Researcher: A tryptophan sits in a loop beside a helix on our target, a RusA family crossover junction endodeoxyribonuclease from Clostridium botulinum. We start with an 81-residue minibinder.

Target: MKLEINGQELTHWETGKLIKRLPGMNDIVKESKKGRGCYQPYSKMKQYYQTIIYSKAVKLPGFNKVNITIDWYEPNAKRDIDNITAGSKFILDALVKASIIQDDSQKFVKALYHNIHIDKKNPRIEVTLKE

Starting binder: MRLSTPEGAEFVRRLVARVGREFGLEVPYTFDPPPPDDPSDRGLVTLYVNGRVLPVMIKSADDEKERRRAAALIRIALARQ

This is the structural model for those sequences.
Amino acid sequence: MKLEINGQELTHWETGKLIKRLPGMNDIVKESKKGRGCYQPYSKMKQYYQTIIYSKAVKLPGFNKVNITIDWYEPNAKRDIDNITAGSKFILDALVKASIIQDDSQKFVKALYHNIHIDKKNPRIEVTLKE
Amino acid sequence: MRLSTPEGAEFVRRLVARVGREFGLEVPYTFDPPPPDDPSDRGLVTLYVNGRVLPVMIKSADDEKERRRAAALIRIALARQ
């Protein structure tokens, strides 16, 4: 089973400007460091991207145990692989929220694979779930 | 007003309706208000248009600049349709 997140749907959580990719490690760390007490801007960033991904995830069947493959089609080669793949947090959280998997522990997710591609014309993220 | 209040929710309702009419649309939406103690006063407006889900994060409607920004963000989201 497969879901696709089109880069044209990926906009900046504060400005609405097209960014064609999910936030990466650098964005997550920056927003997390701003947090204090009741002020948690990273929570707002998560809410934003989970809403987009959730809308696609609810169309999938539920799984008991899965191997997950994420193919990242980046618009350019500027981001390091660890920066890109940190965005999987938003994907896994949305799959749990949509009850596609029970949680993202080793009990329910056997493996998480990342493949990085460059596709300037059609940047996107493809998520494949296989039992 | 703060988005965490009933007046804030009414502001969002009127805002979505007004900007939607600029596009000839009556836009279904949901509003997740911020907690009352969140100093950022940011809430999530989720627009449902043409089978797509369009989140828009808006901030406090305390002054005219922030109200114009909230309208602009919704307008940007709808224009991408």

Modeller: That tryptophan is the target's Trp13. Every structure and change in binding discussed here is computed, not measured.

Researcher: The binder's Ile76, in its second helix, rests against target Gly16. Tell me whether glutamine in place of Ile76 leaves binding better or worse than the starting design.

Modeller: Better, by prediction, so this becomes the running best. Gln76 still touches Gly16 and hydrogen-bonds to the backbone of target Thr15 and Gly16, while binder Met57 gains contact with target Tyr48. An amide probably suits this loop because it can pair with exposed backbone groups, which isoleucine cannot.

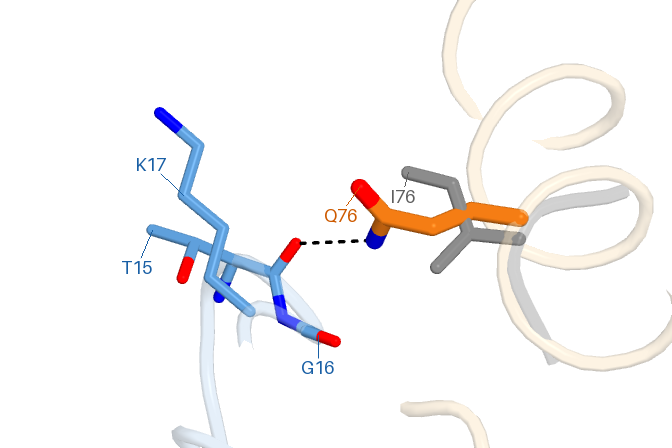
Glutamine in place of Ile76 near target Thr15, Gly16 and Lys17, with the old side chain gray, the new one orange and target residues blue. Here and below, any dashes link polar atoms that lie close in one sampled model; the description keeps to bonds found in a majority of the models.

Researcher: Binder Ser40, in a loop, lies against target Tyr39. Is the variant with alanine in place of Ser40 a poorer binder than the running best?

Modeller: Yes, it is predicted to be poorer. Ala40 still meets Tyr39, but despite some gains elsewhere, binder Asp38 loses its salt bridge to target Lys44 and binder Pro39 leaves target Cys38. The serine hydroxyl may help hold this loop in shape.

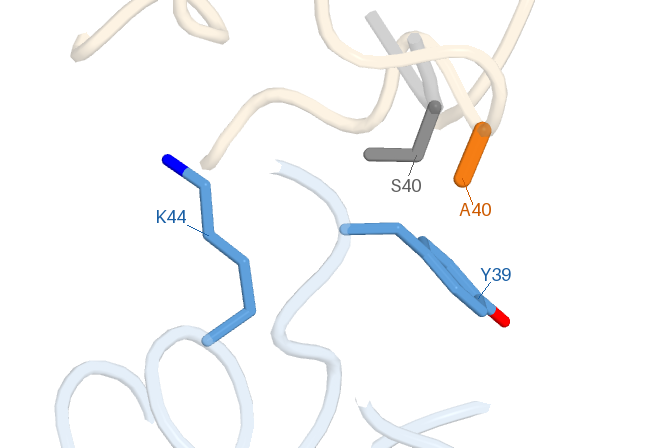
Alanine in place of Ser40, with target Tyr39 and Lys44.

Researcher: Binder Asp38 pairs with target Lys44. On the binder's strands, Leu44 touches target Gln47, and Pro55 meets target Tyr48 and Ile52. Is a variant with glycine in place of Asp38, phenylalanine in place of Leu44 and glutamate in place of Pro55 a stronger binder?

Modeller: No, it is predicted to be far weaker, with no reliable docked arrangement. Losing the salt bridge or pushing a charge against hydrophobic residues could be responsible, but the three substitutions cannot be separated.

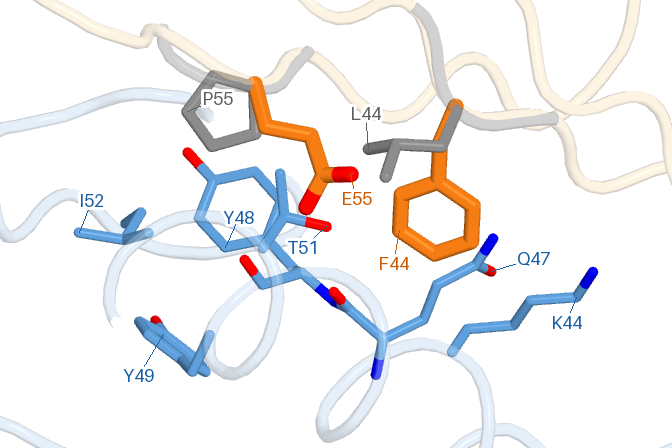
Glutamate in place of Pro55 and phenylalanine in place of Leu44, overlaid on the earlier pose by target Lys44, Gln47, Tyr48 and Ile52.

Researcher: In the binder's loop, Pro35 grazes target Lys44 and Asp37 touches target Cys38, while its strand residue Met57 contacts target Trp13, Lys44 and Tyr48. Is the effect on affinity of phenylalanine in place of both Pro35 and Met57, with leucine in place of Asp37, positive, negative or null?

Modeller: Strongly negative, as modelled. Phe35 finds no stable partner and Leu37 keeps Cys38. Phe57 meets target Lys44, Gln47 and Tyr48, but both it and binder Arg42 lose Trp13. A rigid ring may fit less well than methionine, though the loop substitutions could also matter.

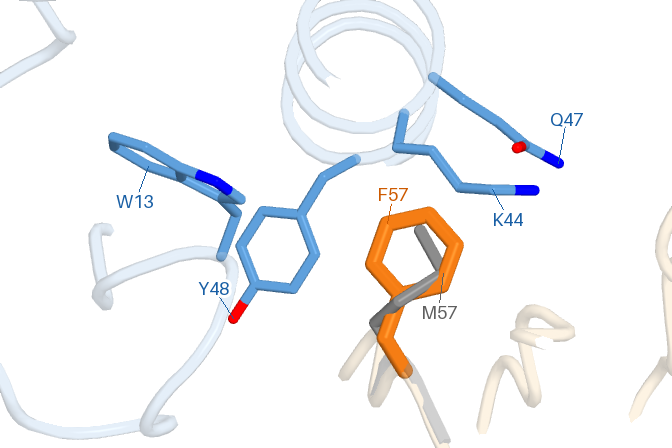
Phenylalanine in place of Met57, with target Trp13, Lys44, Gln47 and Tyr48.

Researcher: Arg42, on the binder's second strand, contacts target Trp13 and Lys44 and forms a salt bridge with target Glu14. Binder Leu73 touches target Thr15. Does asparagine in place of Arg42, valine in place of Leu73 and glutamate in place of Asp38, the partner of Lys44, leave binding better or worse?

Modeller: Far worse in the prediction, and no dependable complex emerges. Asparagine may be too short to cover Trp13, and glutamate keeps the charge but changes its reach. No single cause is isolated.

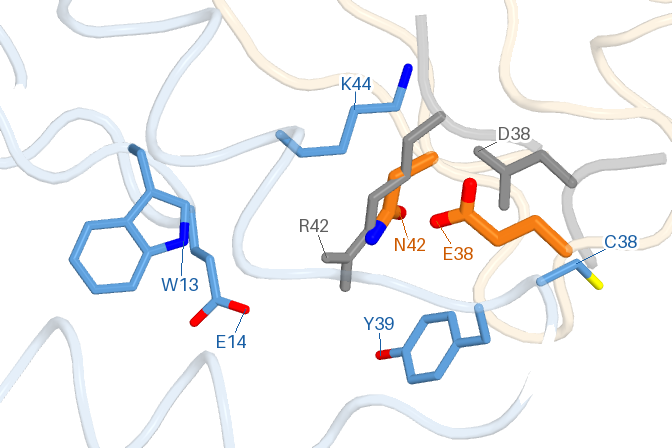
Asparagine in place of Arg42 and glutamate in place of Asp38, with target Trp13, Glu14 and Lys44.

Researcher: On the binder's strands, Asp32 skims target Gln47, Thr46 touches target Thr51, and Pro55 lies against target Tyr48 and Ile52, with a backbone hydrogen bond to Tyr48. Is the variant with glutamate in place of Asp32, valine in place of Thr46 and alanine in place of Pro55 a poorer binder?

Modeller: No, it is a better binder by prediction, and all three are carried forward. Glu32 hydrogen-bonds to Gln47, Val46 only brushes target Thr51 and Ser55, and Ala55 keeps the proline's contacts. Binder Arg52 gains target Gln8 and Glu9, and binder Leu44 gains Tyr48, while a few contacts elsewhere lapse. The sheet may settle differently against the target helix, but the credit is shared.

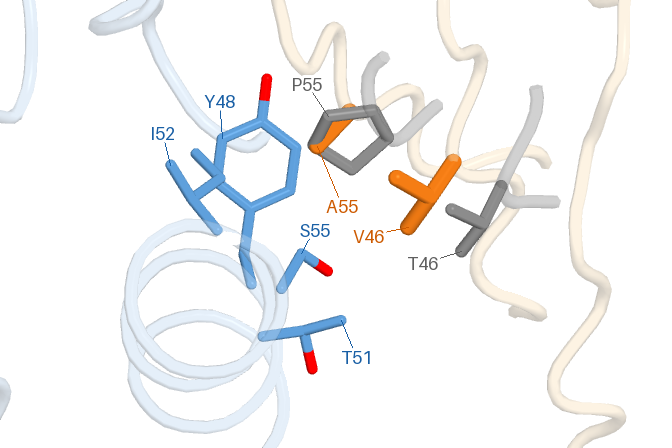
Alanine in place of Pro55 and valine in place of Thr46, with target Tyr48, Thr51, Ile52 and Ser55.

Researcher: Val53, on the binder's third strand, touches target Ile52 and Ser55 and makes a backbone hydrogen bond to target Glu9. The binder's helical Arg80 hydrogen-bonds to the backbone of target Gly16. Does alanine in place of Val53, with leucine in place of Arg80, make a stronger binder?

Modeller: No, a much weaker one is expected, with no trustworthy pose. Alanine offers less hydrophobic surface and leucine's side chain cannot hydrogen-bond, so either loss might explain it.

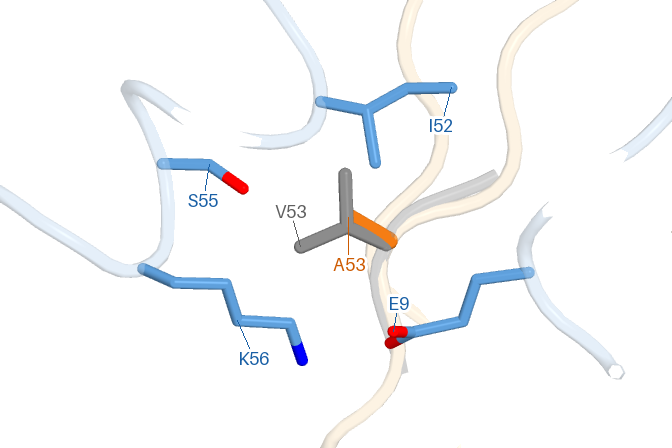
Alanine in place of Val53, with target Glu9, Ile52, Ser55 and Lys56.

Researcher: Binder Leu54 grazes target Gln8, and binder Leu73 now only skims target Glu14, Thr15 and Gly16. Is the effect of phenylalanine in place of Leu54 and methionine in place of Leu73 positive, negative or null?

Modeller: Negative for predicted affinity. Phe54 brushes target Gln8 and Glu9, and Met73 skims the same loop as before. These contacts do not explain the decline.

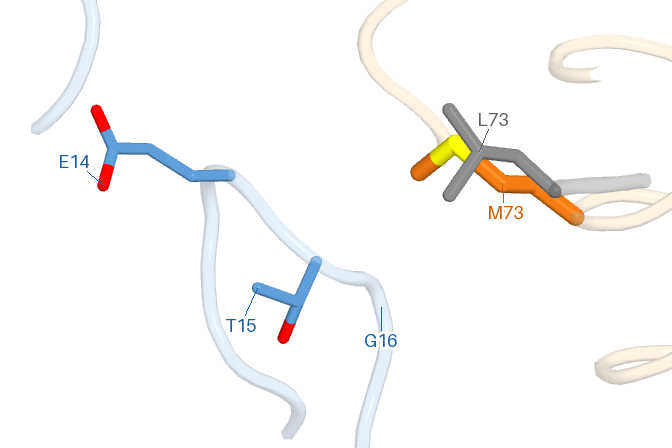
Methionine in place of Leu73, with target Glu14, Thr15 and Gly16.

Researcher: Binder Leu44 covers target Gln47, Tyr48 and Thr51, binder Ala55 meets target Tyr48 and Ile52, and binder Met57 meets target Lys44 and Tyr48. Tell me how phenylalanine in place of Leu44, glycine in place of Ala55 and histidine in place of Met57 compare with the running best.

Modeller: Much worse, computationally, and the binder has no clear placement. All three surround Tyr48. Rings might crowd it, while glycine removes a methyl group and could loosen the strand.

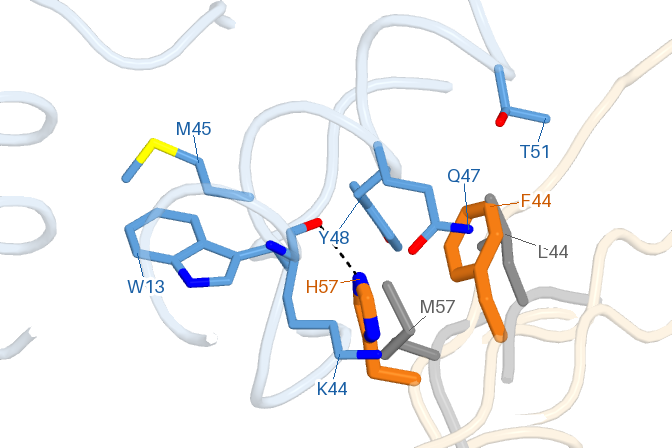
Histidine in place of Met57 and phenylalanine in place of Leu44, with target Trp13, Lys44, Gln47, Tyr48 and Thr51.

Researcher: Binder Leu73 makes only glancing contact with target Glu14 through Gly16. Is the variant with tyrosine in place of Leu73 a poorer binder?

Modeller: Yes, far poorer by prediction, with no convincing complex. Here one substitution is responsible. Since the leucine contributes little direct contact, it may serve to position the binder's helix, which a bulky ring could disturb.

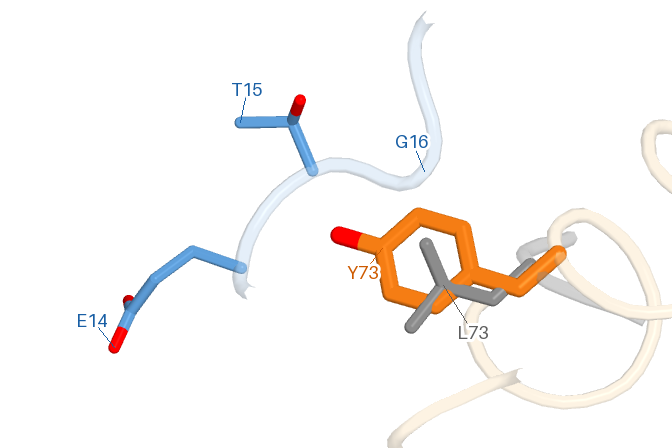
Tyrosine in place of Leu73, with target Glu14, Thr15 and Gly16.

Researcher: Binder Arg42 pairs with target Glu14, while binder Ala55 and Met57 flank target Tyr48. Is a variant with aspartate in place of Arg42, leucine in place of Ala55 and tyrosine in place of Met57 stronger?

Modeller: No, modelled binding is far weaker and the pose is unresolved. Aspartate could repel Glu14, and the two larger side chains may not fit around Tyr48.

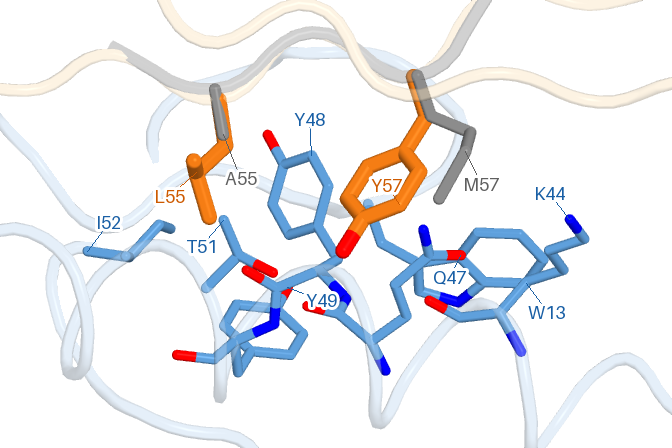
Tyrosine in place of Met57 and leucine in place of Ala55, overlaid on the earlier pose by target Trp13, Lys44, Tyr48 and Ile52.

Researcher: Besides that salt bridge, binder Arg42 lies against target Trp13 and Lys44, with a backbone hydrogen bond to the lysine. The binder's helical Glu66 has no regular target partner. What is the effect of tryptophan in place of Arg42 and aspartate in place of Glu66?

Modeller: Positive for predicted affinity, and both join the running best. Trp42 keeps the packing against Trp13 and Lys44 without the salt bridge or hydrogen bond. Its broad ring plausibly suits an aromatic neighbour and the lysine's hydrocarbon stem. Asp66 still has no regular partner, though an indirect contribution remains possible.

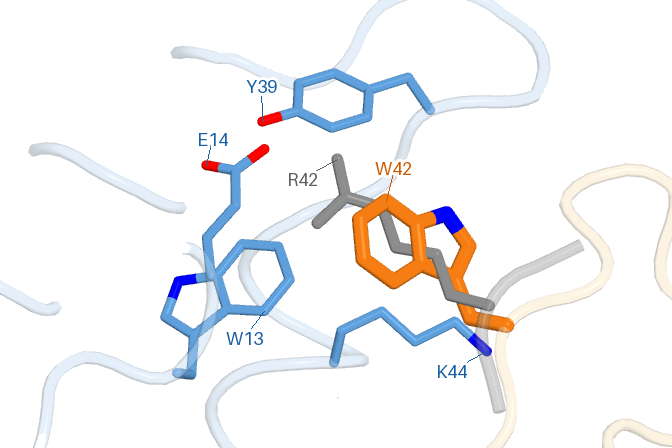
Tryptophan in place of Arg42, with target Trp13, Glu14, Tyr39 and Lys44.

Researcher: Binder Asp38 pairs with target Lys44, binder Leu44 covers the target helix, and binder Gln76 bonds to the target loop's backbone. Is binding better or worse with tyrosine in place of Asp38 and methionine in place of both Leu44 and Gln76?

Modeller: The prediction is far worse, without a credible docked structure. Tyrosine lacks the negative charge and methionine lacks the amide, so two polar anchors are probably lost together.

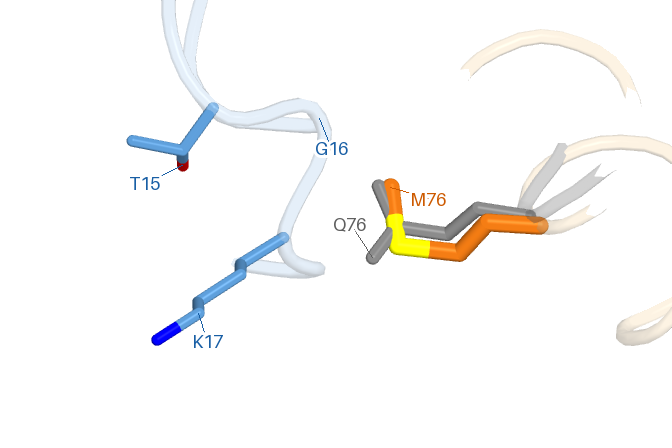
Methionine in place of Gln76, overlaid on the earlier pose by target Thr15, Gly16 and Lys17.

Researcher: Binder Pro39 touches target Cys38, and binder Val46 brushes target Thr51 and Ser55. Do isoleucine in place of Pro39 and serine in place of Val46 make a poorer binder?

Modeller: Yes, a far poorer one is predicted, and its placement is uncertain. Proline may stiffen the loop carrying binder Asp38, and serine favors strands less than valine does. Either could matter.

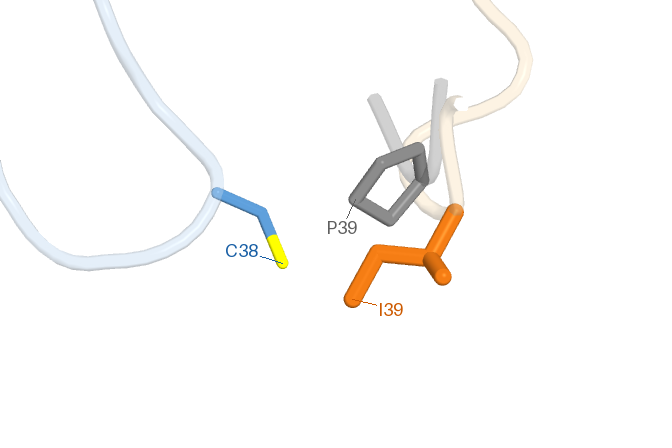
Isoleucine in place of Pro39, overlaid on the earlier pose by target Cys38.

Researcher: In the running best, binder Glu32 only grazes target Gln47, Thr51 and Lys97. Is the variant with histidine in place of Glu32 stronger?

Modeller: No, it is about equivalent in the prediction, so glutamate stays. His32 settles against Thr51. This position seems peripheral enough that the negative charge is dispensable.

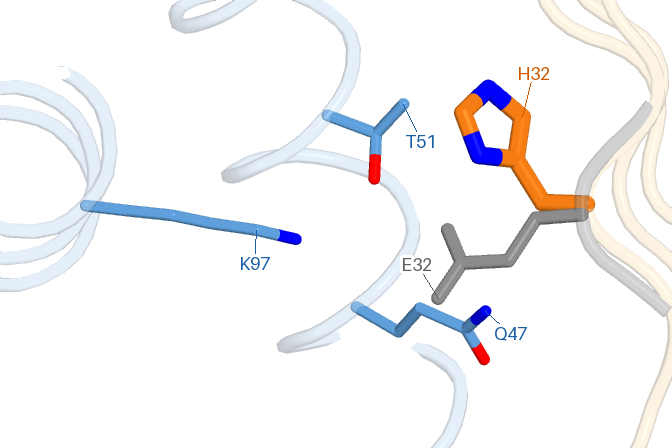
Histidine in place of Glu32, with target Gln47, Thr51 and Lys97.

Researcher: Binder Asp38 holds target Lys44, and binder Gln76 holds the backbone of target Thr15 and Gly16. Is the effect of leucine in place of both Asp38 and Gln76 positive, negative or null?

Modeller: Sharply negative for computed affinity, with no well-defined pose. Leucine can supply neither interaction. That fits the earlier benefit of glutamine over isoleucine, although the aspartate's share is unknown.

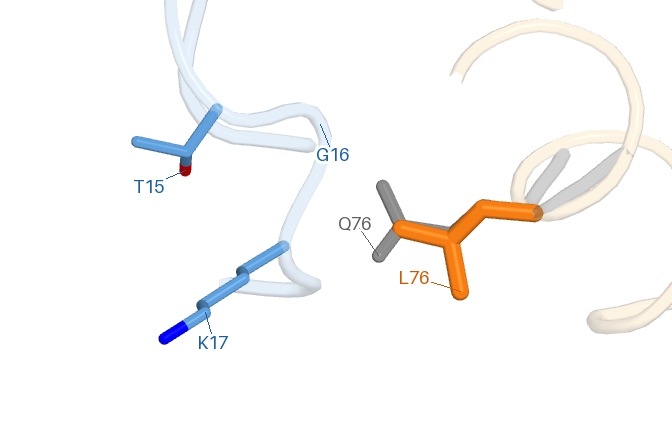
Leucine in place of Gln76, overlaid on the earlier pose by target Thr15, Gly16 and Lys17.

Researcher: Binder Leu44 lies on target Gln47, Tyr48 and Thr51, while binder Arg80 bonds to the backbone of target Gly16 and touches target Leu18. Do lysine in place of Leu44 and phenylalanine in place of Arg80 leave binding better or worse?

Modeller: Far worse, as predicted, and no reliable complex results. Lysine may bury a charge against the target helix, while phenylalanine gives up the arginine's hydrogen bond.

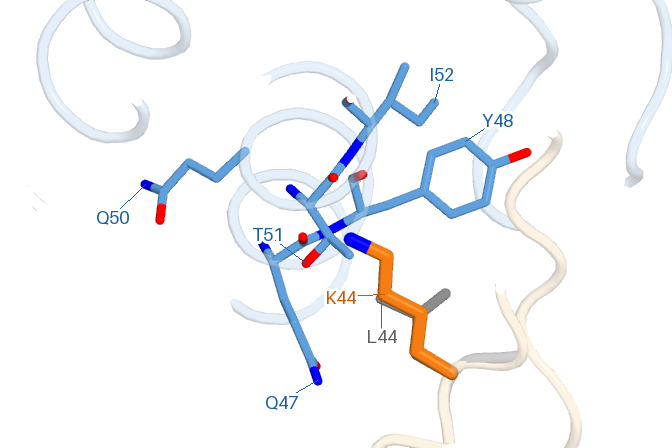
Lysine in place of Leu44, overlaid on the earlier pose by target Gln47, Tyr48 and Thr51.

Researcher: Which design is best overall?

Modeller: The one carrying Glu32, Trp42, Val46, Ala55, Asp66 and Gln76. It is predicted to bind far better than the start, with a confidently modelled interface.

Its sequence: MRLSTPEGAEFVRRLVARVGREFGLEVPYTFEPPPPDDPSDWGLVVLYVNGRVLAVMIKSADDEKDRRRAAALIRQALARQ

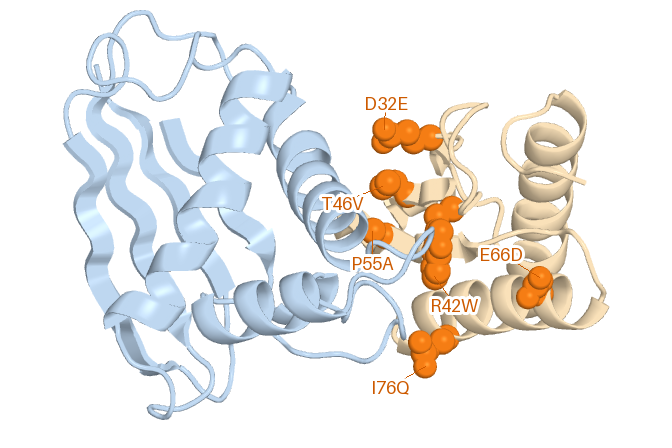
The whole final complex, with the target pale blue, the binder pale orange and side chains that differ from the start as orange spheres.

Researcher: What does this target want from a binder?

Modeller: The predictions favor a sheet with modest hydrophobic side chains against the target helix: binder Leu44, Val53, Ala55 and Met57, around target Tyr48 and Ile52. Binder Tyr48 hydrogen-bonds to target Ser55, and binder Arg52 lies against target Gln8 and Glu9. Binder position 42 appears to suit a long or broad side chain covering target Trp13 and Lys44.

Polar anchors complete the interface. Binder Gln76 and Arg80 donate hydrogen bonds to the target loop's backbone, and binder Asp38 pairs with target Lys44 from a loop best left with Pro39 and Ser40.

The predictions argue against tyrosine at binder position 73. Less certainly, because those substitutions come in groups, they disfavor rings or charges around target Tyr48 and hydrophobic replacements for the polar anchors.